# Editing a minibinder against a DUF465 protein

The target is a DUF465 domain-containing protein from Comamonadaceae.

Target sequence: MSEGEALRLQRHRDRLLAALQVQDRAALEQAKQDVLQATCLPPGSPALRRALRELSWRMAGLRLPRRPMP

Starting binder sequence: SPYRVRLRSLRRHERRVPPRDRPRFRALLREMDRILDEAAAGRIPSAAELYRRIDAIGSRIQRFLDRVLPGDWASPPIPRAWLEA

All structures and outcomes here are computed predictions, not laboratory measurements.

## The third helix and its neighbours

In the binder's third helix, Tyr51 lies against target Leu16, Leu17, Leu20 and Leu62 and hydrogen-bonds to the Arg13 backbone, while Gln62 touches target Ala51 and Arg58. In its tail loop, Ile78 meets target Ser56, Trp57 and Ala60, and Ala85 grazes target Arg63. Would Tyr51Phe/Gln62Ala/Ile78Val/Ala85His bind any differently from the starting design?

Prediction: Yes, more strongly, and this variant becomes the incumbent, the best design so far. Phe51 gives up the hydrogen bond but adds target Leu55, and His85 rests against target Arg63. Ala62 has no steady partner, and Val78 loses target Ala60. A leucine-rich patch may prefer a ring without a hydroxyl, though no edit can be credited alone.

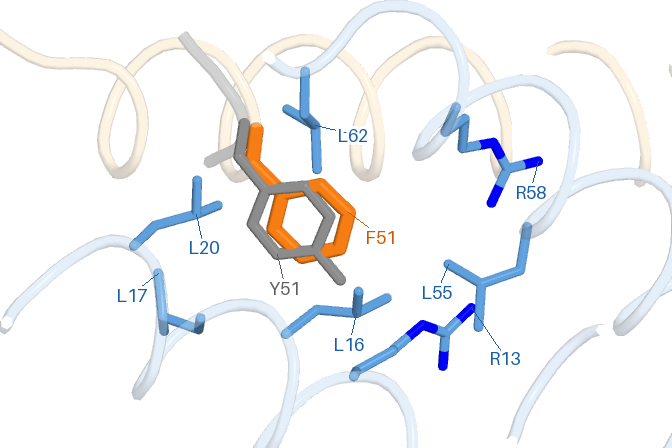
Tyr51Phe, old side chain gray and new orange, with target Arg13, Leu16, Leu17, Leu20, Leu55, Arg58 and Leu62 in blue. These views use one predicted model apiece and draw its polar contacts as dashes; the text follows the consensus of the predictions, so the two can differ.

Binder Phe51 sits among those leucines, and Asp55 forms salt bridges with target Arg13 and Arg58. In the tail, Pro77 touches target Arg53, and Leu83 target Leu36, Met59 and Ala60. Were the binder to carry Phe51Asn/Asp55Glu/Pro77Glu/Leu83Phe, how would it fare?

Prediction: Likely far worse than the incumbent, with no reliable bound arrangement. Small, polar asparagine is plausibly a poor partner for the leucines.

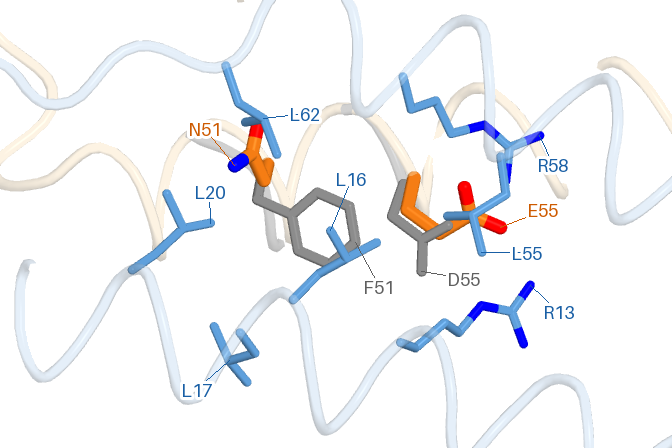
Phe51Asn/Asp55Glu on the incumbent's pose, near target Arg13, Leu17, Leu55 and Arg58.

Binder Tyr3 touches target Gly61 and hydrogen-bonds to the Arg58 backbone. Binder Asp66, Trp73 and Ser75 together engage target Arg50, Arg53 and Glu54. Suppose Tyr3Ser/Asp66Glu/Trp73Glu/Ser75Arg were introduced: what would happen to binding?

Prediction: It would probably weaken sharply. The binder cannot be placed with confidence, perhaps because two broad aromatic surfaces disappear at once.

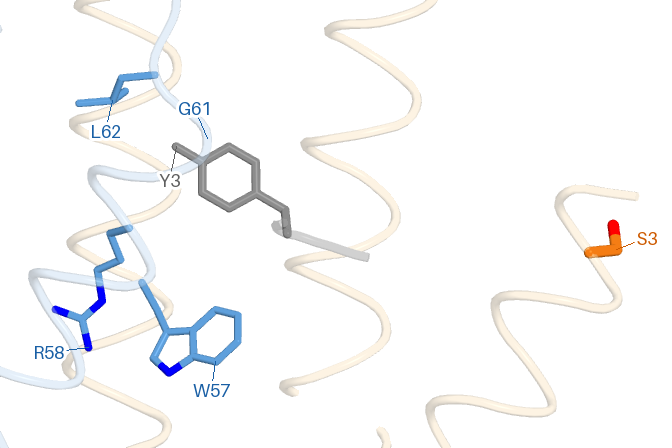
Tyr3Ser on the incumbent's pose, near target Trp57, Arg58 and Gly61.

Ser59, in the binder's third helix, hydrogen-bonds to target Arg13 and Arg58, and the backbone of tail residue Pro76 bonds to target Trp57. Is Ser59Glu/Pro76Phe predicted to strengthen or weaken binding?

Prediction: To weaken it greatly, leaving no dependable pose. Glutamate would seem to suit the arginines, but either larger side chain might crowd its surroundings.

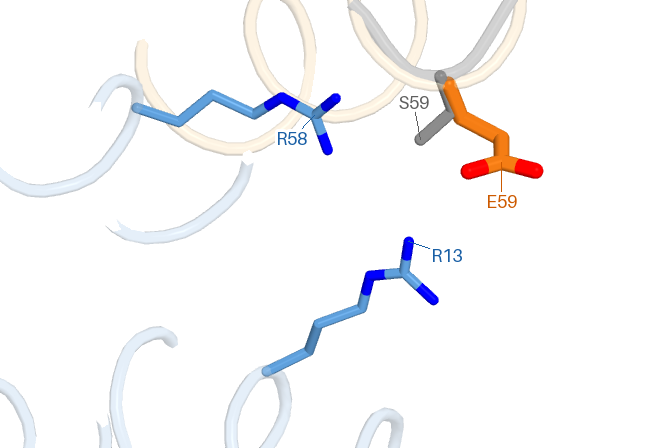
Ser59Glu on the incumbent's pose, near target Arg13 and Arg58.

Arg6, in the binder's first helix, pairs with target Glu54 and leans on Trp57. Binder Phe51 covers the target leucines, Asp55 bridges target Arg13 and Arg58, and His85 meets target Arg63. True or false: would Arg6Met/Phe51Arg/Asp55Phe/His85Ala cost some binding?

Prediction: True, much of the modelled binding is lost, and no convincing complex emerges. Removing salt bridges while putting a charge among leucines is a likely cause.

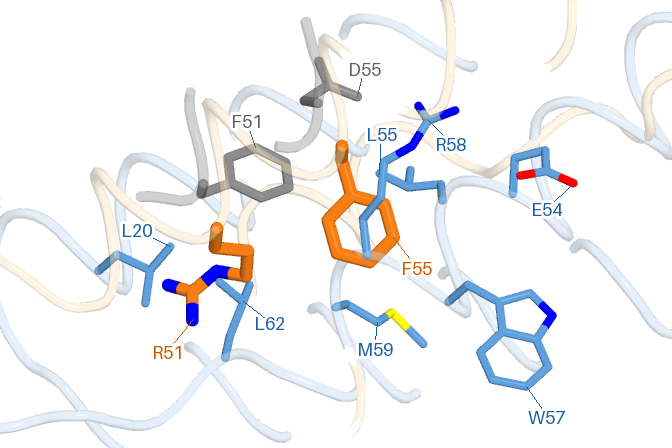
Phe51Arg/Asp55Phe on the incumbent's pose, near target Leu20, Leu55, Arg58 and Leu62.

## Around target Trp57 and Arg58

Binder Arg6 and Val78 both flank target Trp57, the first also reaching target Glu54 and the second target Ser56. Would Arg6Met/Val78Glu bind better or worse than the incumbent?

Prediction: Far worse. Both new residues only brush target Trp57, and the salt bridge is gone. Methionine cannot replace arginine's charge, and glutamate probably covers the ring less well than valine.

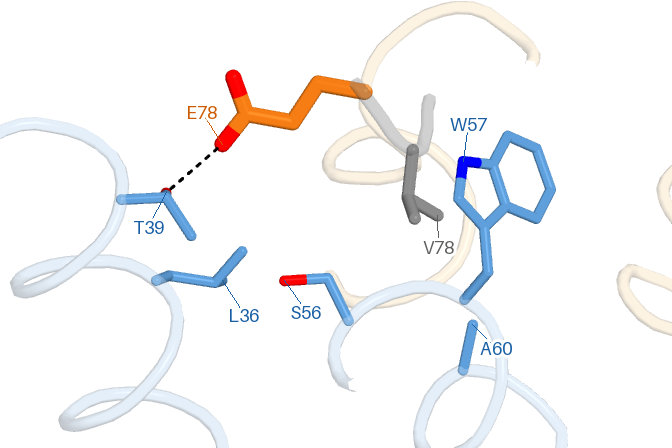
Val78Glu with target Leu36, Thr39, Ser56, Trp57 and Ala60.

Ile54, in the binder's third helix, rests on target Arg58, while binder Pro76 holds target Trp57 through its backbone. Would Ile54Thr/Pro76Glu leave the binder binding any differently?

Prediction: Yes, more strongly, and both edits enter the incumbent. Thr54 only skims target Arg58, and Glu76 keeps the backbone bond, which needs no particular side chain. Binder Phe51 gains contact with target Arg13, and binder Asp72 settles against target Arg50 and pairs with Arg53. Meanwhile, target Arg58 loses its hydrogen bonds to binder Gly58 and Ser59. The gain may reflect a small resettling of the whole interface.

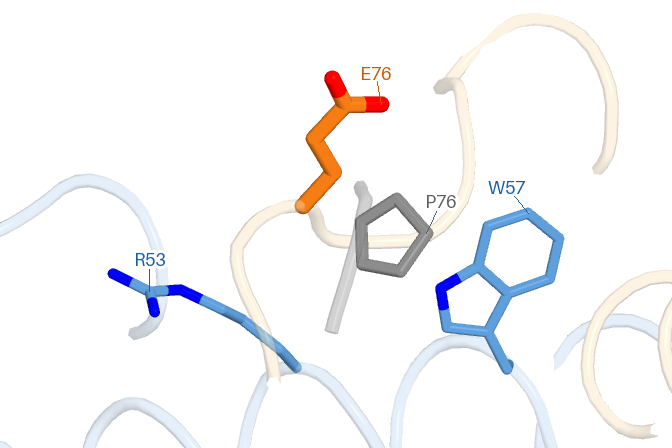
Pro76Glu with target Arg53 and Trp57.

Binder Ala48, in the third helix, touches target Leu20, and tail residue Trp82 lies against target Trp57. Were the binder to carry Ala48Gln/Trp82Ile, how would it fare?

Prediction: Likely much worse, with its placement uncertain. Glutamine may be too long or polar beside the leucine, or isoleucine may fail to replace a contact between rings.

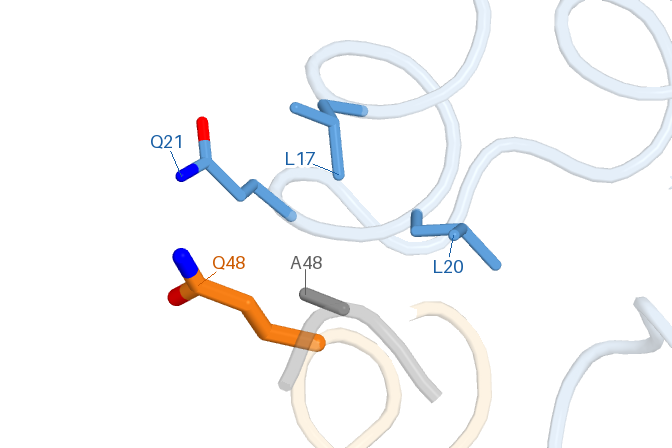
Ala48Gln with target Leu17, Leu20 and Gln21.

On the binder's first helix, Val5 and Arg6 touch target Trp57, and Leu10 grazes Arg6's salt-bridge partner, target Glu54. Binder Phe51 occupies the leucine patch. Suppose Val5Ile/Arg6Phe/Leu10Gly/Phe51Ile were introduced: what would happen?

Prediction: Binding would probably fall steeply, and no trustworthy pose remains. The lost charge, a helix-loosening glycine and the missing ring at position 51 could each contribute.

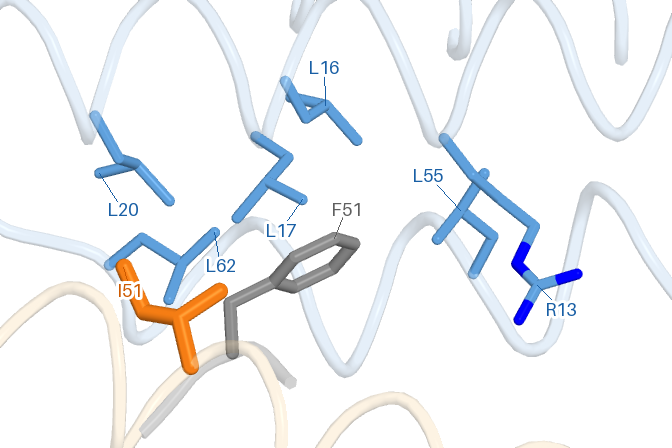
Phe51Ile on the incumbent's pose, near target Leu16, Leu17, Leu20, Leu55 and Leu62.

Binder Gly58, in the third helix, scarcely reaches target Arg58, and the backbone of binder Glu76 bonds to target Trp57. Is Gly58Glu/Glu76Trp predicted to strengthen or weaken binding?

Prediction: To weaken it severely, with no clear docking position. The old contacts do not explain this, although there may be little room where the glycine sits.

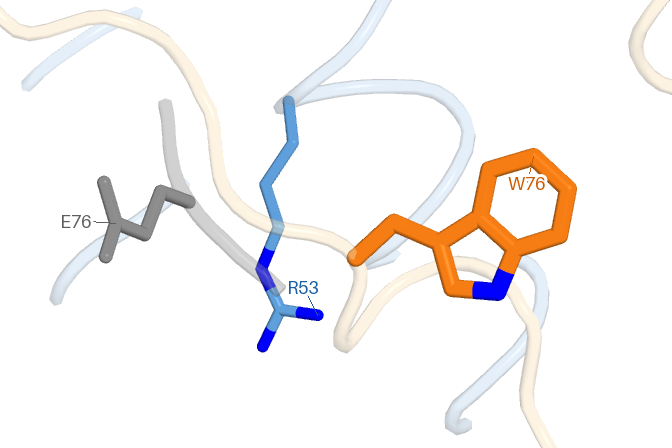
Glu76Trp on the incumbent's pose, near target Arg53.

Binder Tyr3 touches target Arg58 and Gly61, hydrogen-bonding to the former's backbone. Binder Arg6 pairs with target Glu54, Ala48 meets target Leu20, and Glu76 bonds to target Trp57. True or false: would Tyr3Phe/Arg6Lys/Ala48Val/Glu76Pro cost some binding?

Prediction: True, a large loss is expected. Lys6 and Pro76 preserve the old contacts and Val48 adds target Gln21, but Phe3 keeps only target Gly61. Binder Arg52 also lets go of target Leu17, and Asp72 of target Arg53, while binder Ser75 gains hydrogen bonds. The missing tyrosine hydroxyl may matter, but these mixed changes do not fully explain so large a drop.

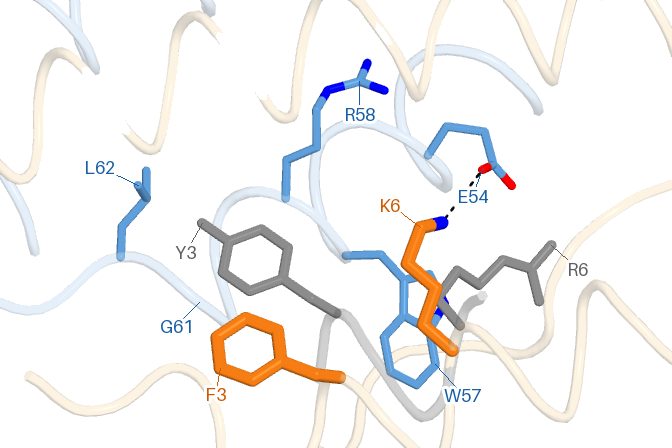
Tyr3Phe/Arg6Lys with target Glu54, Trp57, Arg58 and Gly61.

Binder Arg6 engages target Glu54 and Trp57, while second-helix Asp37 has no steady target contact. In the tail, Pro77 touches target Thr39 and Arg53, and Val78 target Ser56, Trp57 and Ala60. Would Arg6Met/Asp37Arg/Pro77Glu/Val78Asp bind better or worse?

Prediction: Far worse, without a credible pose. As with Arg6Met/Val78Glu, a salt bridge is removed and an acid replaces valine, suggesting that at least one of these changes is poorly tolerated.

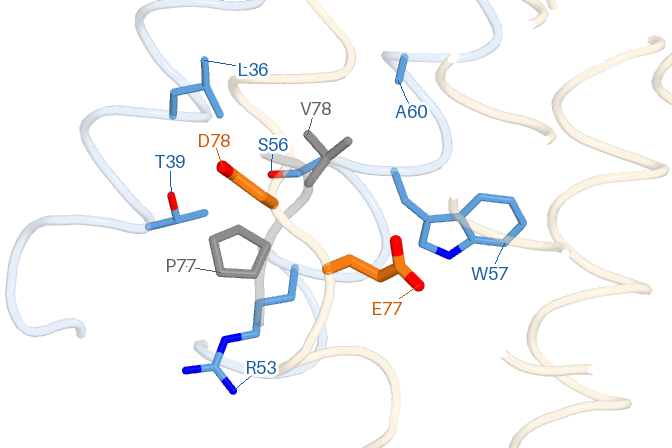
Pro77Glu/Val78Asp with target Thr39, Arg53, Ser56 and Trp57.

## The leucine patch

Binder Phe51 contacts the target leucines and Arg13. One helical turn away, binder Asp55 pairs with target Arg13 and Arg58. Would Phe51Met/Asp55Ser bind any differently from the incumbent?

Prediction: Yes, far more weakly, and the complex is left uncertain. Serine cannot form the salt bridges, and flexible methionine may fill the patch less well than a flat ring.

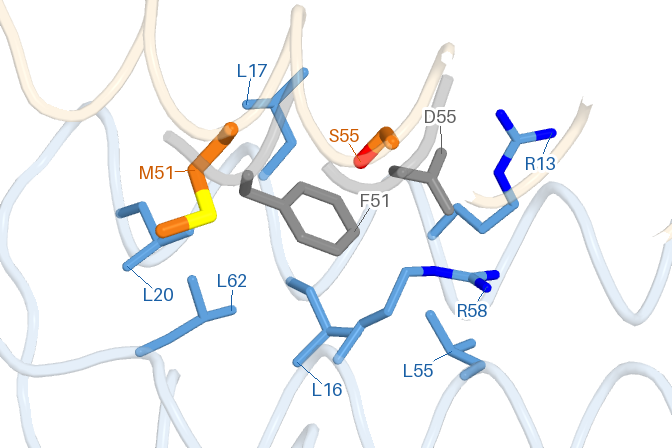
Phe51Met/Asp55Ser on the incumbent's pose, near target Arg13, Leu17, Leu55 and Arg58.

Binder Arg6 and, faintly, Leu10 contact target Glu54, and Phe51 covers the leucines. Tail residue Arg80 hydrogen-bonds to target Gln33 and lies along Leu36. Were the binder to carry Arg6Lys/Leu10Val/Phe51Asp/Arg80Gln, how would it fare?

Prediction: Likely far worse, with no settled binding mode. Asp51 is the chief suspect, since burying a charge among nonpolar side chains is costly.

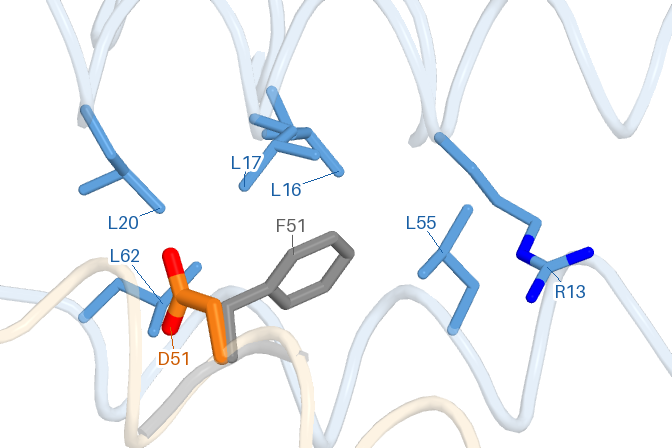
Phe51Asp on the incumbent's pose, near target Leu16, Leu17, Leu20, Leu55 and Leu62.

## The binder's ends and the target helix around Gln33

Binder Arg6 pairs with target Glu54, and Asp72 with target Arg50 and Arg53. Farther along the tail, Arg80 meets target Gln33 and Leu36, and His85 brushes target Arg63. Suppose Arg6Met/Asp72Asn/Arg80Lys/His85Ala were introduced: what would happen?

Prediction: Binding would probably weaken greatly, and no reliable pose is found. Neutralizing both positions 6 and 72 plausibly costs more than trimming the light contact at 85.

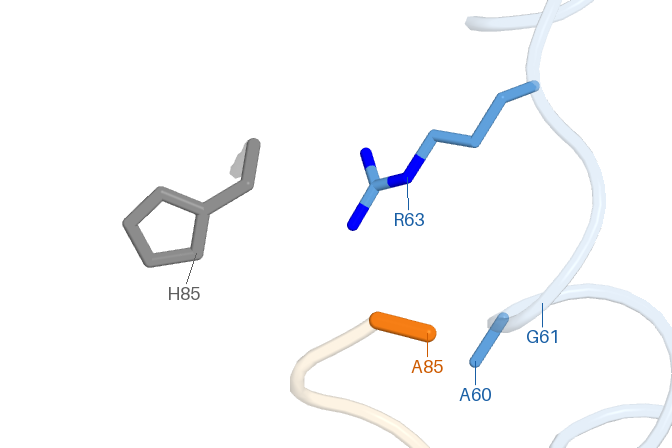
His85Ala on the incumbent's pose, near target Ala60, Gly61 and Arg63.

Pro2, at the start of the binder's first helix, rests on target Ala60 and Gly61, and tail residue Pro77 on target Thr39 and Arg53. Is Pro2Asn/Pro77Ser predicted to strengthen or weaken binding?

Prediction: To weaken it drastically, leaving the binder's position in doubt. The prolines may supply a stiffness and nonpolar surface that their replacements lack.

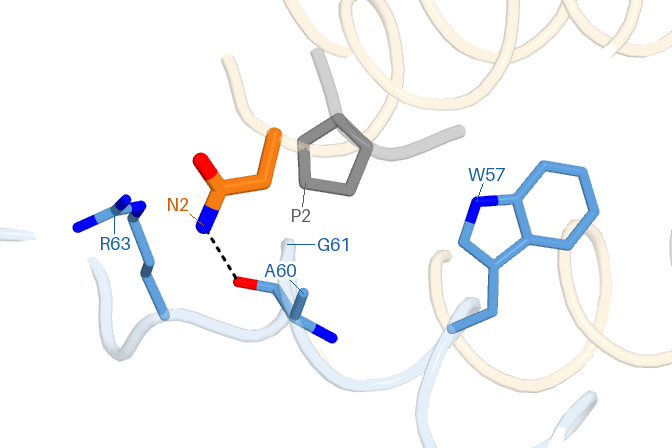
Pro2Asn with target Trp57, Ala60, Gly61 and Arg63.

Binder Tyr3 lies against target Arg58 and Gly61, and binder Phe51 against target Arg13 and the leucines. True or false: would Tyr3Asp/Phe51Leu cost some binding?

Prediction: True, the computed loss is large. The binder adopts a different pose, in which Asp3 has no steady partner and Leu51 meets target Glu29, Lys32, Gln33 and Leu36. One or both rings probably help fix the original orientation.

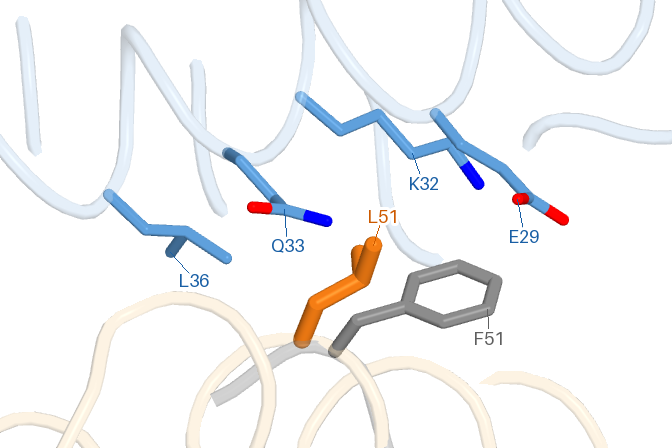
Phe51Leu with target Glu29, Lys32, Gln33 and Leu36, the incumbent overlaid on the variant's pose.

The backbone of binder Glu76 bonds to target Trp57, and binder Arg80 contacts target Gln33 and Leu36. Would Glu76Pro/Arg80Asn bind better or worse than the incumbent?

Prediction: Better, and both edits are kept. Pro76 and Asn80 retain those contacts. Binder Leu50 gains target Leu62, Ser75 hydrogen-bonds to target Trp57, and Asp72 trades target Arg53 for Arg49, while binder Ala74 loses target Arg53 and Glu54. Proline and a shorter polar side chain may steady the tail. Yet an earlier gain comes with removing this same proline, so it cannot be called better on its own.

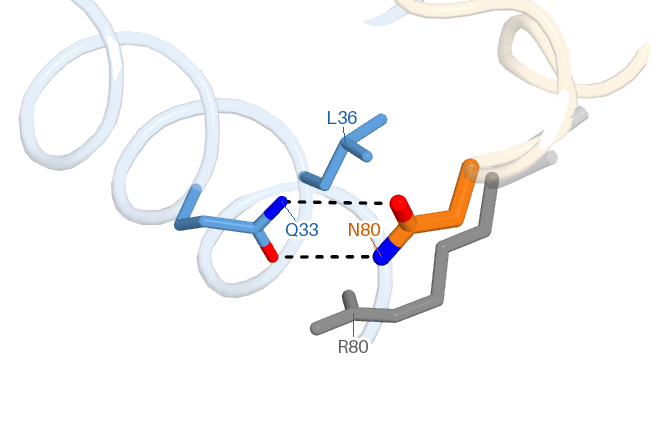
Arg80Asn with target Gln33 and Leu36.

## The whole interface

The best design overall carries Tyr51Phe/Ile54Thr/Gln62Ala/Ile78Val/Arg80Asn/Ala85His, with position 76 back at proline. It is predicted to bind far better than the starting design, through a confidently modelled interface.

Final binder sequence: SPYRVRLRSLRRHERRVPPRDRPRFRALLREMDRILDEAAAGRIPSAAELFRRTDAIGSRIARFLDRVLPGDWASPPVPNAWLEH

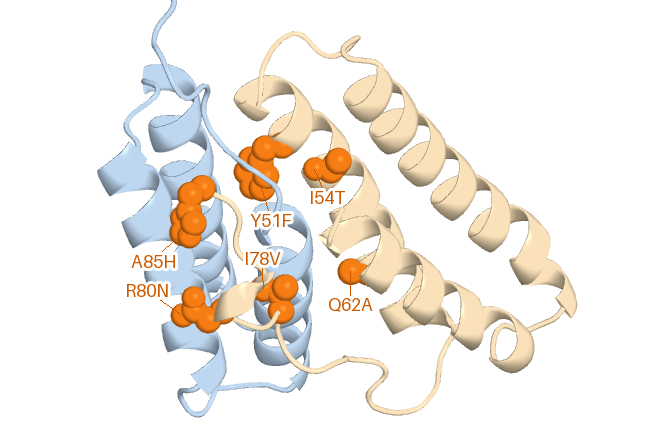
The final complex, target pale blue and binder pale orange, with side chains that differ from the start as orange spheres.

What does this target want from a binder? Because the edits come in groups, preferences at single positions are inferences. The predictions favor covering two nonpolar sites. The target's leucine patch takes phenylalanine at binder position 51, with small Ala48 nearby. Target Trp57 is surrounded by binder Tyr3, Val5, Arg6, Val78, Pro79 and Trp82, with a backbone hydrogen bond from position 76, where proline or glutamate can serve.

Around these sites, the predictions favor matched charges: binder Arg6 for target Glu54, Asp55 for target Arg13 and Arg58, Asp66 for target Arg50, and Asp72 for target Arg49 and Arg50. They also favor keeping binder Pro2 and Pro77, and a hydrogen-bonding side chain such as asparagine at 80 for target Gln33.

They argue against polar, charged or non-aromatic replacements at binder position 51, acids at 78, bulky rings at 76, neutralizing the salt bridges, and giving up Tyr3 or the tail's tryptophans.